Antibody Fv variants against a bacterial DUF3791 domain-containing protein

Target sequence: MTDLKKKINYTVVCIAEFADRFDIAVKDAFNYLYKYQGIAFLKEHYDIEHTLSIDDAIDDLIIVCSNNGGYLK

Starting Fv, numbered sequentially along each chain: VH: EVQLVESGGGLVQPGRSLRLSCTASGFDLMTYFMDWVRQAPGKGLEWVAEIFESPVFDHTEYAESVKGRFTISRDDSKSIVYLQMNSLRTEDTALYYCTRDTEVEVDGEYISFMAVWGKGTTVTVSS VL: DIQMTQSPSSVSASVGDRVTITCRASQSVSSDVNWYQQKPGKAPKLLIYKASNLHSGVPSRFSGSGSGTDFTLTISSLQPEDFASYFCQQMYVPPYTFGGGTKVEME

A model of the two together, with the target as the first chain:
């Protein structure tokens, strides 16, 4: 699997797990993470984030989104 | 209830163009890789193209045999994947399938497989 | 491009036979090989993903093995519904090439 496809697959998994954490639809999780710079964070910091547990990555996403105007805690 | 339906196939002369459509229902395209796979009459399967598109990722890949002639694209608001086929050749004659790649993570490994297929649409390129 | 050489191209077999189909990749593809069944007039059906994982709803008589360059699909006891064509596919790097197919026919 190419490096780009690995990053995309990781991002998709994070979106699904984020949706599960907050009990929201995957589409709503995607729109939130995109709007508040969560998706961009995963793309930019893939090398570190994919080595963490999924729960730790979701915790990072909550912080990143909050710092960029997000409201989910 | 997840469904893929291809359309736009037909009989065309070499050098002409066709656009295939793949209409997706029962899921949103935004988190999936979508692929085209073709099968010439009585022959095997040939992967053609793949797309994943989002505001932060732009991924397309093509088989060498179609690179520069075919363009994969999608319209997420309509849930349609397109294959624009230009400069068609007789060897492009095939049944064209749309398929959805499924990606899962198992034990730290990402797994990709094509579990959802459409019925296909036939393209015949003949003089 | 990674070439997937599938053999045999066809096999004649009877119900109850053990059937083994092989794929060889022209370079290592890790374990990134999927196997599909296709019946005439139908779309391919996923059987095995990542060399050895049985897809949901696929009978346990199907199994897959291999890594690197050499992969096998085994049908332990052929059933009447198993007469079909079978394809391997590497998903390691694009282009995601298929093997040439194996037609399993009634003897």
């Amino acid at each position: 699997m190419t490096d780009l496809k690995k990053k995309i697959n990781y991002t998709v998994v994070c979106i699904a797990e984020f949706a599960d954490r907050f009990d929201i639809a995957v589409k709503d999780a995607f729109n939130y993470l995109y709007k508040y710079q969560g998706i961009a964070f995963l793309k930019e910091h893939y090398d570190i984030e994919h080595t963490l547990s999924i729960d730790d990555a979701i915790d990072d996403l909550i912080i990143v989104c909050s710092n960029n105007g997000g409201y989910l805690k | 209830e997840v469904q893929l339906v291809e359309s736009g196939g037909g009989l065309v002369q070499p050098g002409r163009s066709l656009r295939l459509s793949c209409t997706a229902s029962g899921f949103d395209l935004m988190t999936y890789f979508m692929d085209w796979v073709r099968q010439a009459p009585g022959k095997g399967l040939e992967w053609v193209a793949e797309i994943f598109e989002s505001p932060v990722f732009d991924h397309t890949e093509y088989a060498e045999s179609v690179k520069g002639r075919f363009t994969i694209s999608r319209d997420d608001s309509k849930s349609i994947v397109y294959l624009q086929m230009n400069s068609l050749r007789t060897e492009d004659t095939a049944l064209y399938y749309c398929t959805r790649d499924t990606e899962v993570e198992v034990d730290g490994e990402y797994i990709s497989f094509m579990a959802v297929w459409g019925k296909g649409t036939t393209v015949t390129v003949s003089s | 491009d990674i070439q997937m050489t599938q053999s045999p191209s066809s096999v004649s077999a009877s119900v109850g036979d053990r059937v083994t189909i092989t794929c060889r990749a022209s370079q290592s593809v890790s374990s990134d090989v999927n196997w599909y069944q296709q019946k005439p007039g139908k779309a391919p059906k996923l059987l095995i993903y990542k060399a050895s994982n049985l897809h949901s709803g696929v009978p346990s008589r199907f199994s897959g093995s291999g890594s690197g360059t050499d992969f096998t699909l085994t049908i332990s006891s052929l059933q009447p519904e198993d007469f079909a064509s079978y394809f391997c596919q590497q998903m390691y790097v694009p282009p995601y090439t298929f093997g040439g197919g194996t037609k399993v026919e009634m003897e």

All structures and binding effects were computed with a model, not measured.

The first variant combined M to L at position 30, F to S at position 52 and V to I at position 56 of VH with Y to F at position 92 of VL. It was expected to be a far weaker binder than the starting Fv, which remained the reference. The model could not place it reliably. Losing the VH F52 ring from target I8 and V12 was the most drastic chemical change, but no mutation could be singled out.

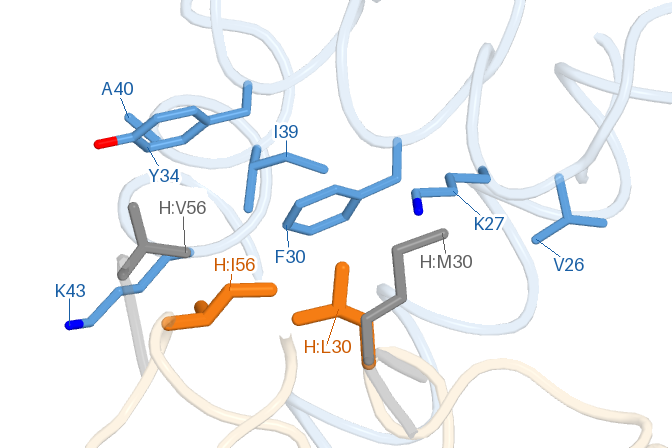
VH V to I at position 56 and M to L at position 30, overlaid on the reference pose near target K27, F30, Y34 and K43, with old side chains gray, new ones orange and target residues blue. These views use one predicted model apiece and draw its polar contacts as dashes; the text counts only contacts that most of the models share.

With F to A at position 33 of VH, in CDR-H1, the modelled interface deteriorated sharply. The ring had rested against target K5 and I8, a space that a methyl group probably could not fill. No dependable binding pose emerged.

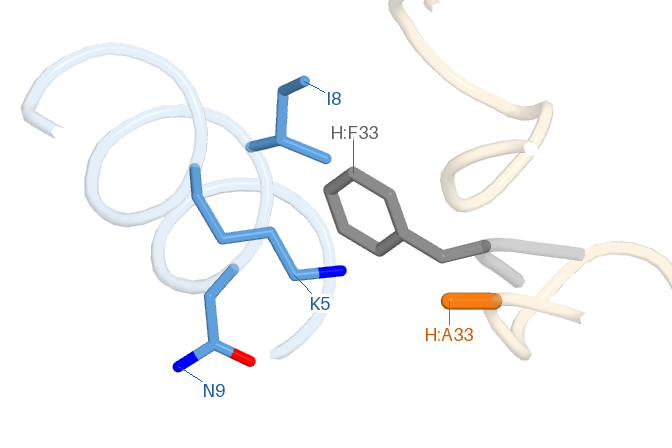
VH F to A at position 33, beside target K5, I8 and N9.

F to Q at position 57 of VH, in CDR-H2, was expected to give a much weaker binder. Phenylalanine had contacted target L4, I8, T11 and K43. The variant's placement was uncertain, but a flexible, polar amide was presumably a poor substitute on this largely nonpolar patch.

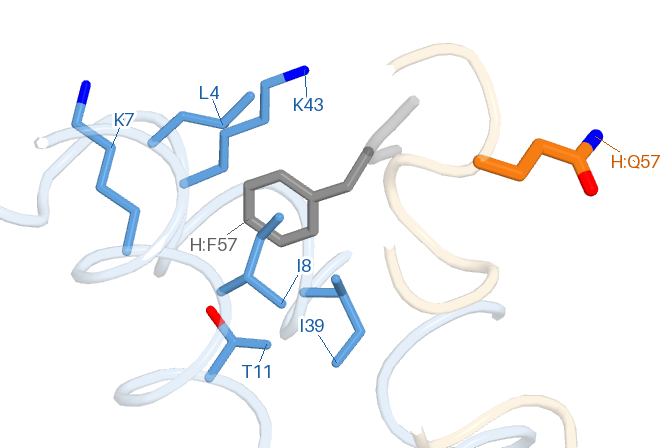
VH F to Q at position 57, overlaid on the reference pose near target L4, I8, T11 and K43.

After D to R at position 28 of VH, in CDR-H1, the modelled interface deteriorated. Both residues only grazed target K27, so the contacts did not explain the result. Putting a positive charge in place of a negative one near that lysine may have been unfavorable.

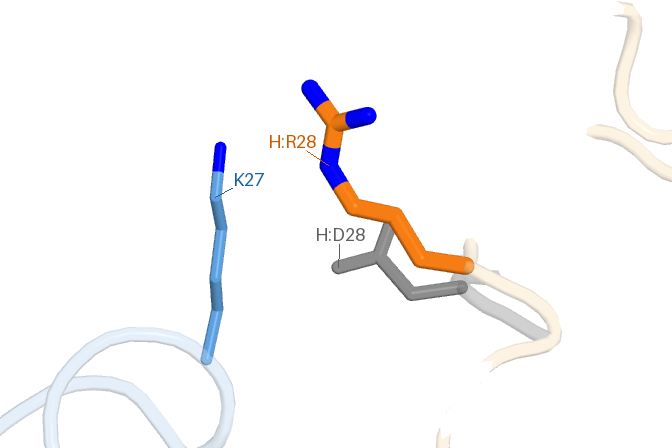
VH D to R at position 28, next to target K27.

Y to D at position 92 of VL, in CDR-L3, left predicted binding about the same and was not kept. The backbone hydrogen bond with target M1 persisted, as it required no particular side chain. Aspartate added a hydrogen bond to the same residue's backbone without evident benefit.

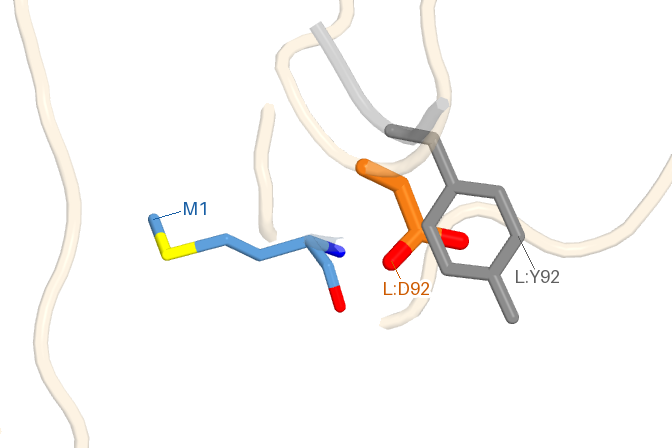
VL Y to D at position 92, next to target M1.

With T to F at position 31 of VH, the modelled interface improved greatly, and this variant became the reference. Threonine at this CDR-H1 site had touched target V12, whereas phenylalanine reached I15, V26, K27 and F30 on the target's helices. The gain probably came from burying a large ring among nonpolar side chains and the hydrocarbon stem of the lysine.

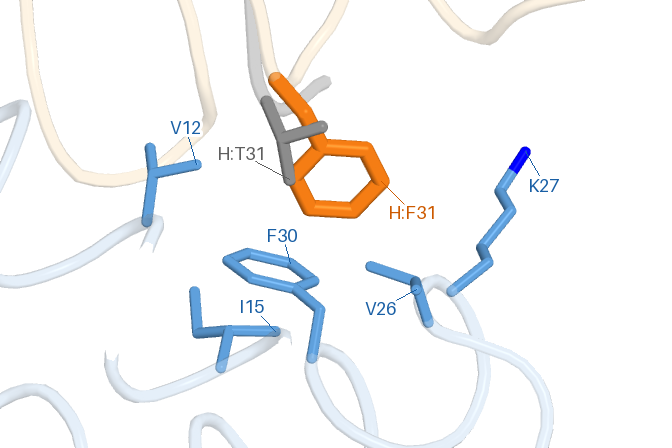
VH T to F at position 31, among target V12, I15, V26, K27 and F30.

A variant with F to L at position 52 of VH, in CDR-H2, was expected to be a far weaker binder than the new reference. Leucine kept the contact with target I8 but lost V12, and VH F57 lost target L4. Hydrophobicity alone was apparently insufficient without the ring's reach and flat shape.

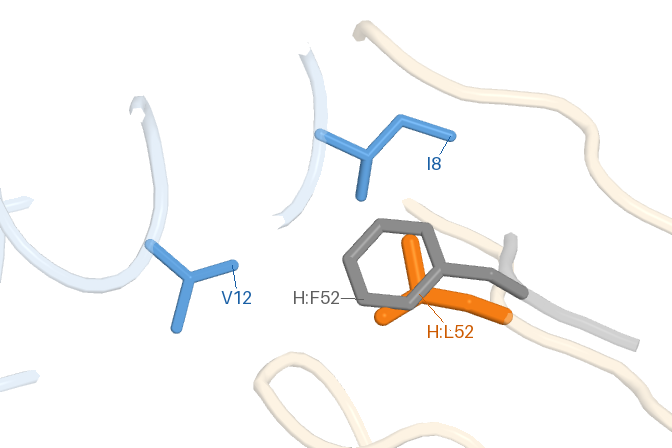
VH F to L at position 52, beside target I8 and V12.

E to L at position 50 of VH, also in CDR-H2, made the modelled interface deteriorate severely. Glutamate had formed a salt bridge with target K5, which leucine hardly reached. VL Y96 picked up packing and a hydrogen bond with that lysine, and VH H59 met target L4, while VH P55 lost target Y34. The new contacts seemingly could not replace the charge pair.

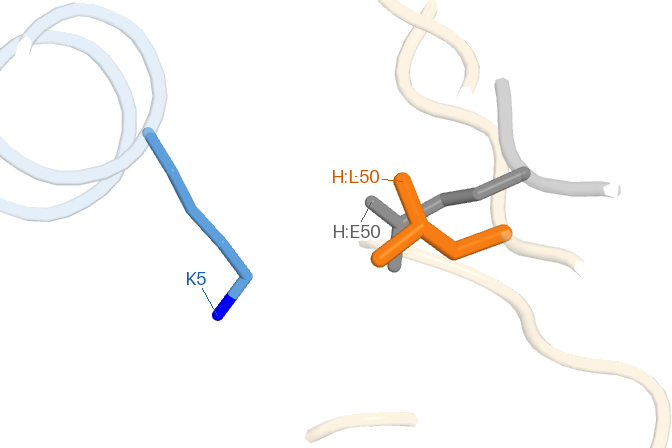
VH E to L at position 50, next to target K5.

The next variant carried F to L at position 52, F to N at position 57 and Y to H at position 110 of VH, plus Y to K at position 92 of VL. It was expected to be a much weaker binder and could not be positioned with confidence. Two CDR-H2 rings that had covered target I8 were gone. The leucine had already been costly alone, but the other mutations' shares were unresolved.

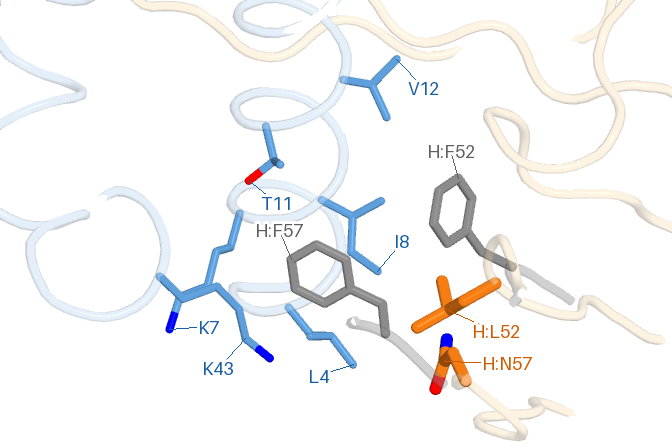
VH F to N at position 57 and F to L at position 52, overlaid on the reference pose near target L4, I8, T11, V12 and K43.

Y to T at position 110 of VH, in CDR-H3, made little difference to predicted binding, and the reference stood. Tyrosine had lain against target V13, while threonine met target N9 instead, perhaps trading one modest contact for another.

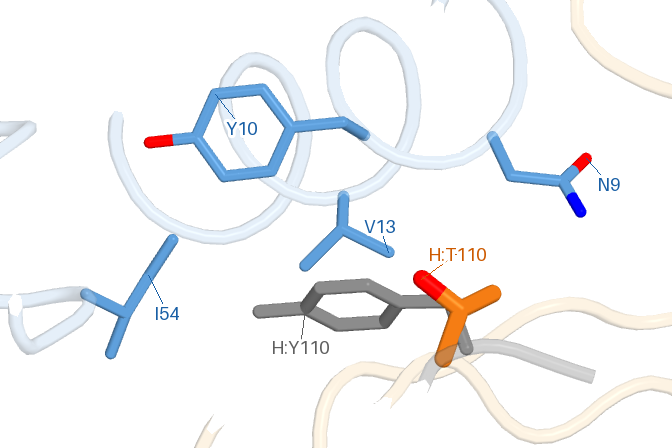
VH Y to T at position 110, near target N9, Y10, V13 and I54.

Y to D at position 92 of VL was tried again, now alongside VH F31, and the modelled interface was about as good as the reference's. Aspartate again preserved the backbone pairing with target M1 and added a hydrogen bond, whose value may have been offset by the cost of shedding water. It was not adopted.

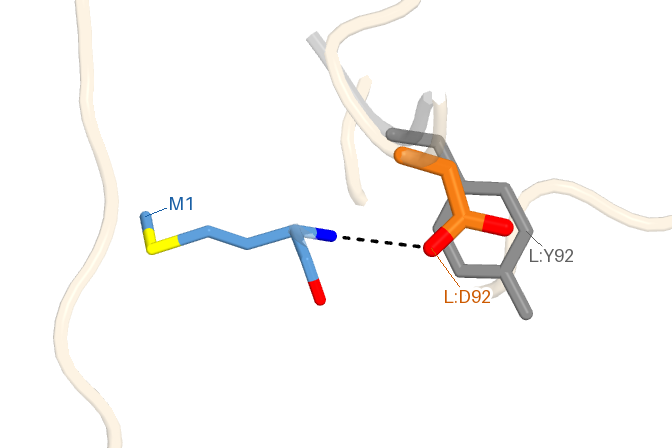
VL Y to D at position 92, shown with target M1.

With F to A at position 31 of VH, the modelled interface deteriorated sharply. Alanine gave up the packing against target I15, V26, K27 and F30 and merely brushed V12. Like the comparison with threonine, this suggested that the site needed a large nonpolar side chain.

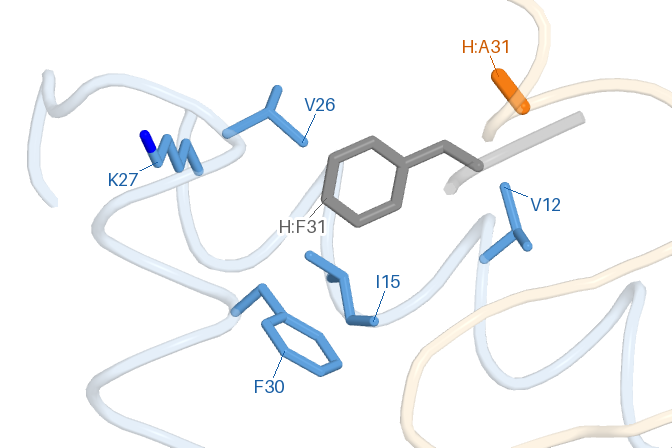
VH F to A at position 31, among target V12, I15, V26, K27 and F30.

Another variant joined D to S at position 28, F to I at position 52 and Y to F at position 110 of VH with D to E at position 32 of VL, in CDR-L1. It was expected to be a far weaker binder. VH S28 lacked the salt bridge that aspartate made with target K27 in this reference, and VH I52 missed target V12. VH F31, P55 and F57 also lost target K27, Y34 and K43, respectively. These losses apparently outweighed new contacts from VH F110 to target Y10 and from VL E32 to the target M1 backbone, though no mutation was isolated.

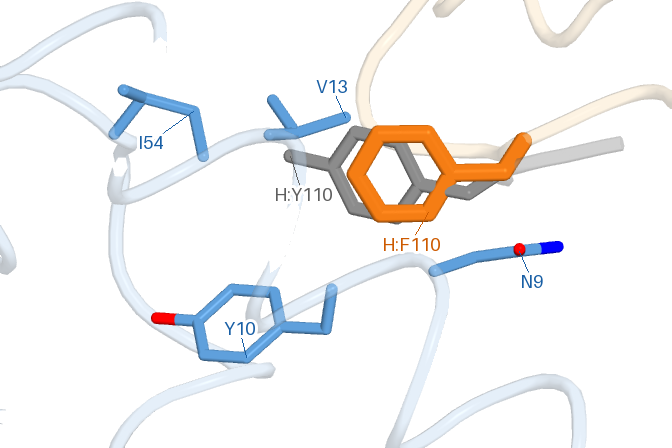
VH Y to F at position 110, near target N9, Y10, V13 and I54.

F to T at position 33 of VH caused a large deterioration in the modelled interface, leaving no trustworthy pose. As with alanine, the likely cause was a side chain too small to cover target K5 and I8.

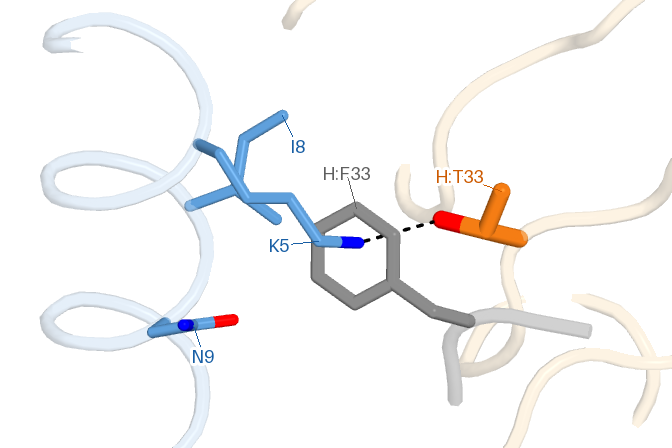
VH F to T at position 33, beside target K5, I8 and N9.

The variant with M to D at position 91 of VL, in CDR-L3, was expected to be a stronger binder and became the reference. Methionine had only skimmed target M1 and K5, whereas the aspartate's backbone hydrogen-bonded to that of target M1. In CDR-H3, VH Y110 gained packing and a backbone hydrogen bond with target N9, and VH I111 met target M1. Since these contacts did not use the new carboxylate, the mutation may have helped indirectly, by letting both loops settle closer.

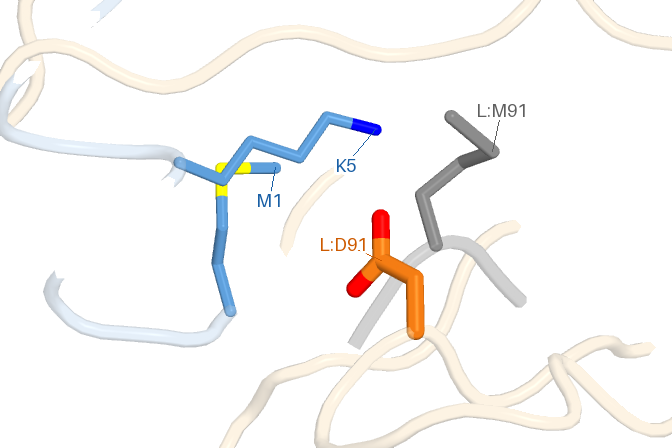
VL M to D at position 91, near target M1 and K5.

S to M at position 54, V to E at position 56 and E to I at position 103 of VH came together with Y to K at position 92 of VL. The modelled interface improved, and all four entered the reference. In CDR-H2, VH M54 reached target I15 and F30, where serine had made no lasting contact. VH E56 kept valine's packing with target Y34 and I39 and its backbone hydrogen bond to target K43, adding a salt bridge to that lysine. In CDR-H3, VH I103 extended the contact with target N9 to the nonpolar V12 and V13. VL K92 restored the backbone bond with target M1, which tyrosine had lacked in the preceding reference. VH F57 and Y110 also gained target K7 and I54, respectively. Extra nonpolar burial and charge pairing were both plausible causes, but the credit could not be divided.

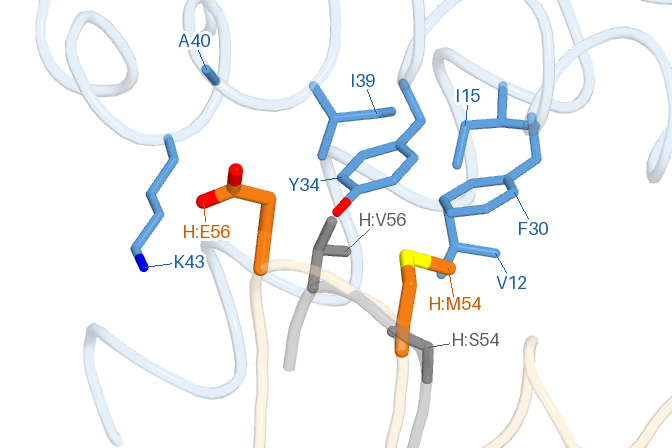
VH V to E at position 56 and S to M at position 54, near target I15, F30, Y34, I39 and K43.

E to D at position 109 of VH, in CDR-H3, left expected binding essentially unchanged and was not retained. Both acids lay against target K6 and formed a salt bridge with it, so the shorter side chain seemed sufficient.

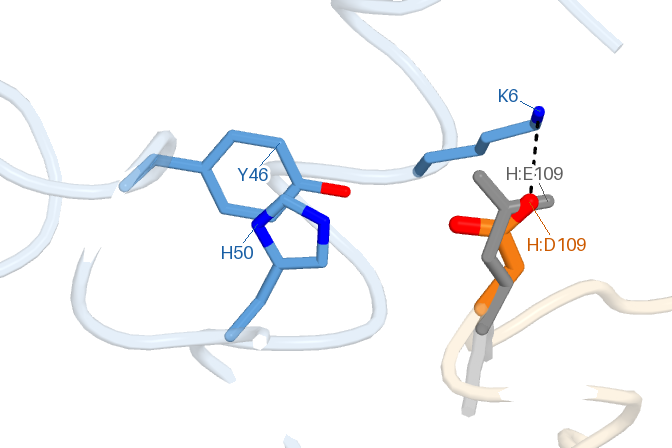
VH E to D at position 109, near target K6, Y46 and H50.

With Y to W at position 110 of VH, the modelled interface held roughly level, and tyrosine stayed. Tryptophan made the same backbone hydrogen bond to target N9 and the same contacts with target N9, Y10, V13 and I54. Its larger ring found no new partner.

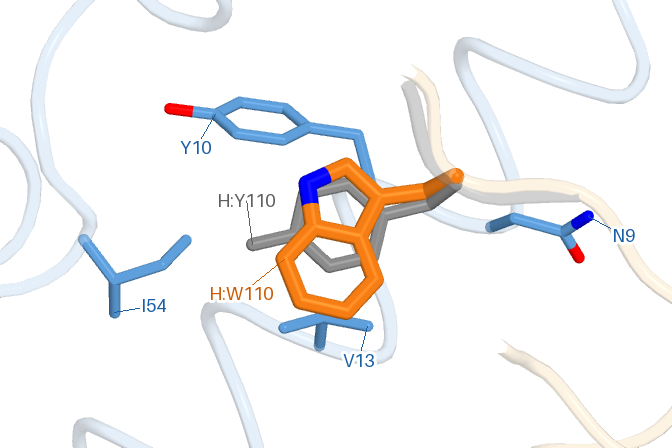
VH Y to W at position 110, near target N9, Y10, V13 and I54.

The best design differed from the start by VH F31, M54, E56 and I103 and VL D91 and K92. It was expected to be a far stronger binder than the starting Fv, and its interface was modelled with confidence.

Final sequence: VH: EVQLVESGGGLVQPGRSLRLSCTASGFDLMFYFMDWVRQAPGKGLEWVAEIFEMPEFDHTEYAESVKGRFTISRDDSKSIVYLQMNSLRTEDTALYYCTRDTIVEVDGEYISFMAVWGKGTTVTVSS VL: DIQMTQSPSSVSASVGDRVTITCRASQSVSSDVNWYQQKPGKAPKLLIYKASNLHSGVPSRFSGSGSGTDFTLTISSLQPEDFASYFCQQDKVPPYTFGGGTKVEME

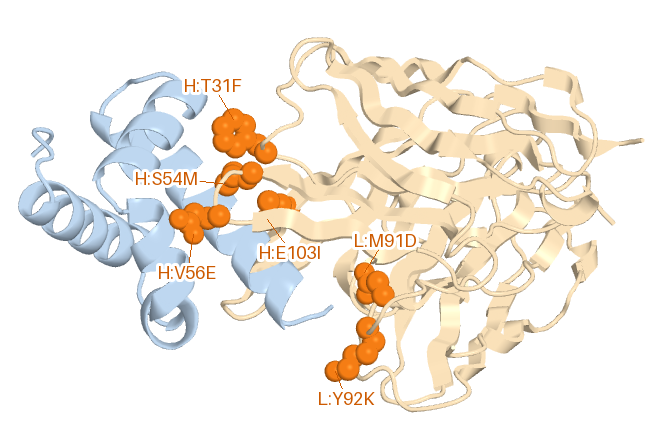
The whole final complex, with the target pale blue, the binder pale orange and side chains that differ from the start as orange spheres.

Overall, the predictions favored aromatic packing on the target's helices: VH F31 against target I15, V26, K27 and F30, and VH F33, F52 and F57 around target I8. They also favored acids facing target lysines, most clearly VH E50 at K5, which VH D101 also bridged, and more tentatively VH D28 at K27. Either acid served at VH position 109. Near the target's N terminus, aspartate was preferred to methionine at VL position 91. Nonpolar VH M54 and I103, acidic VH E56 and VL K92 were supported only as a group, while VH position 110 and VL position 92 tolerated quite different side chains. The predictions argued against smaller or polar replacements for the four phenylalanines, even leucine at VH position 52, and against removing the charge at VH position 50 or reversing it at VH position 28.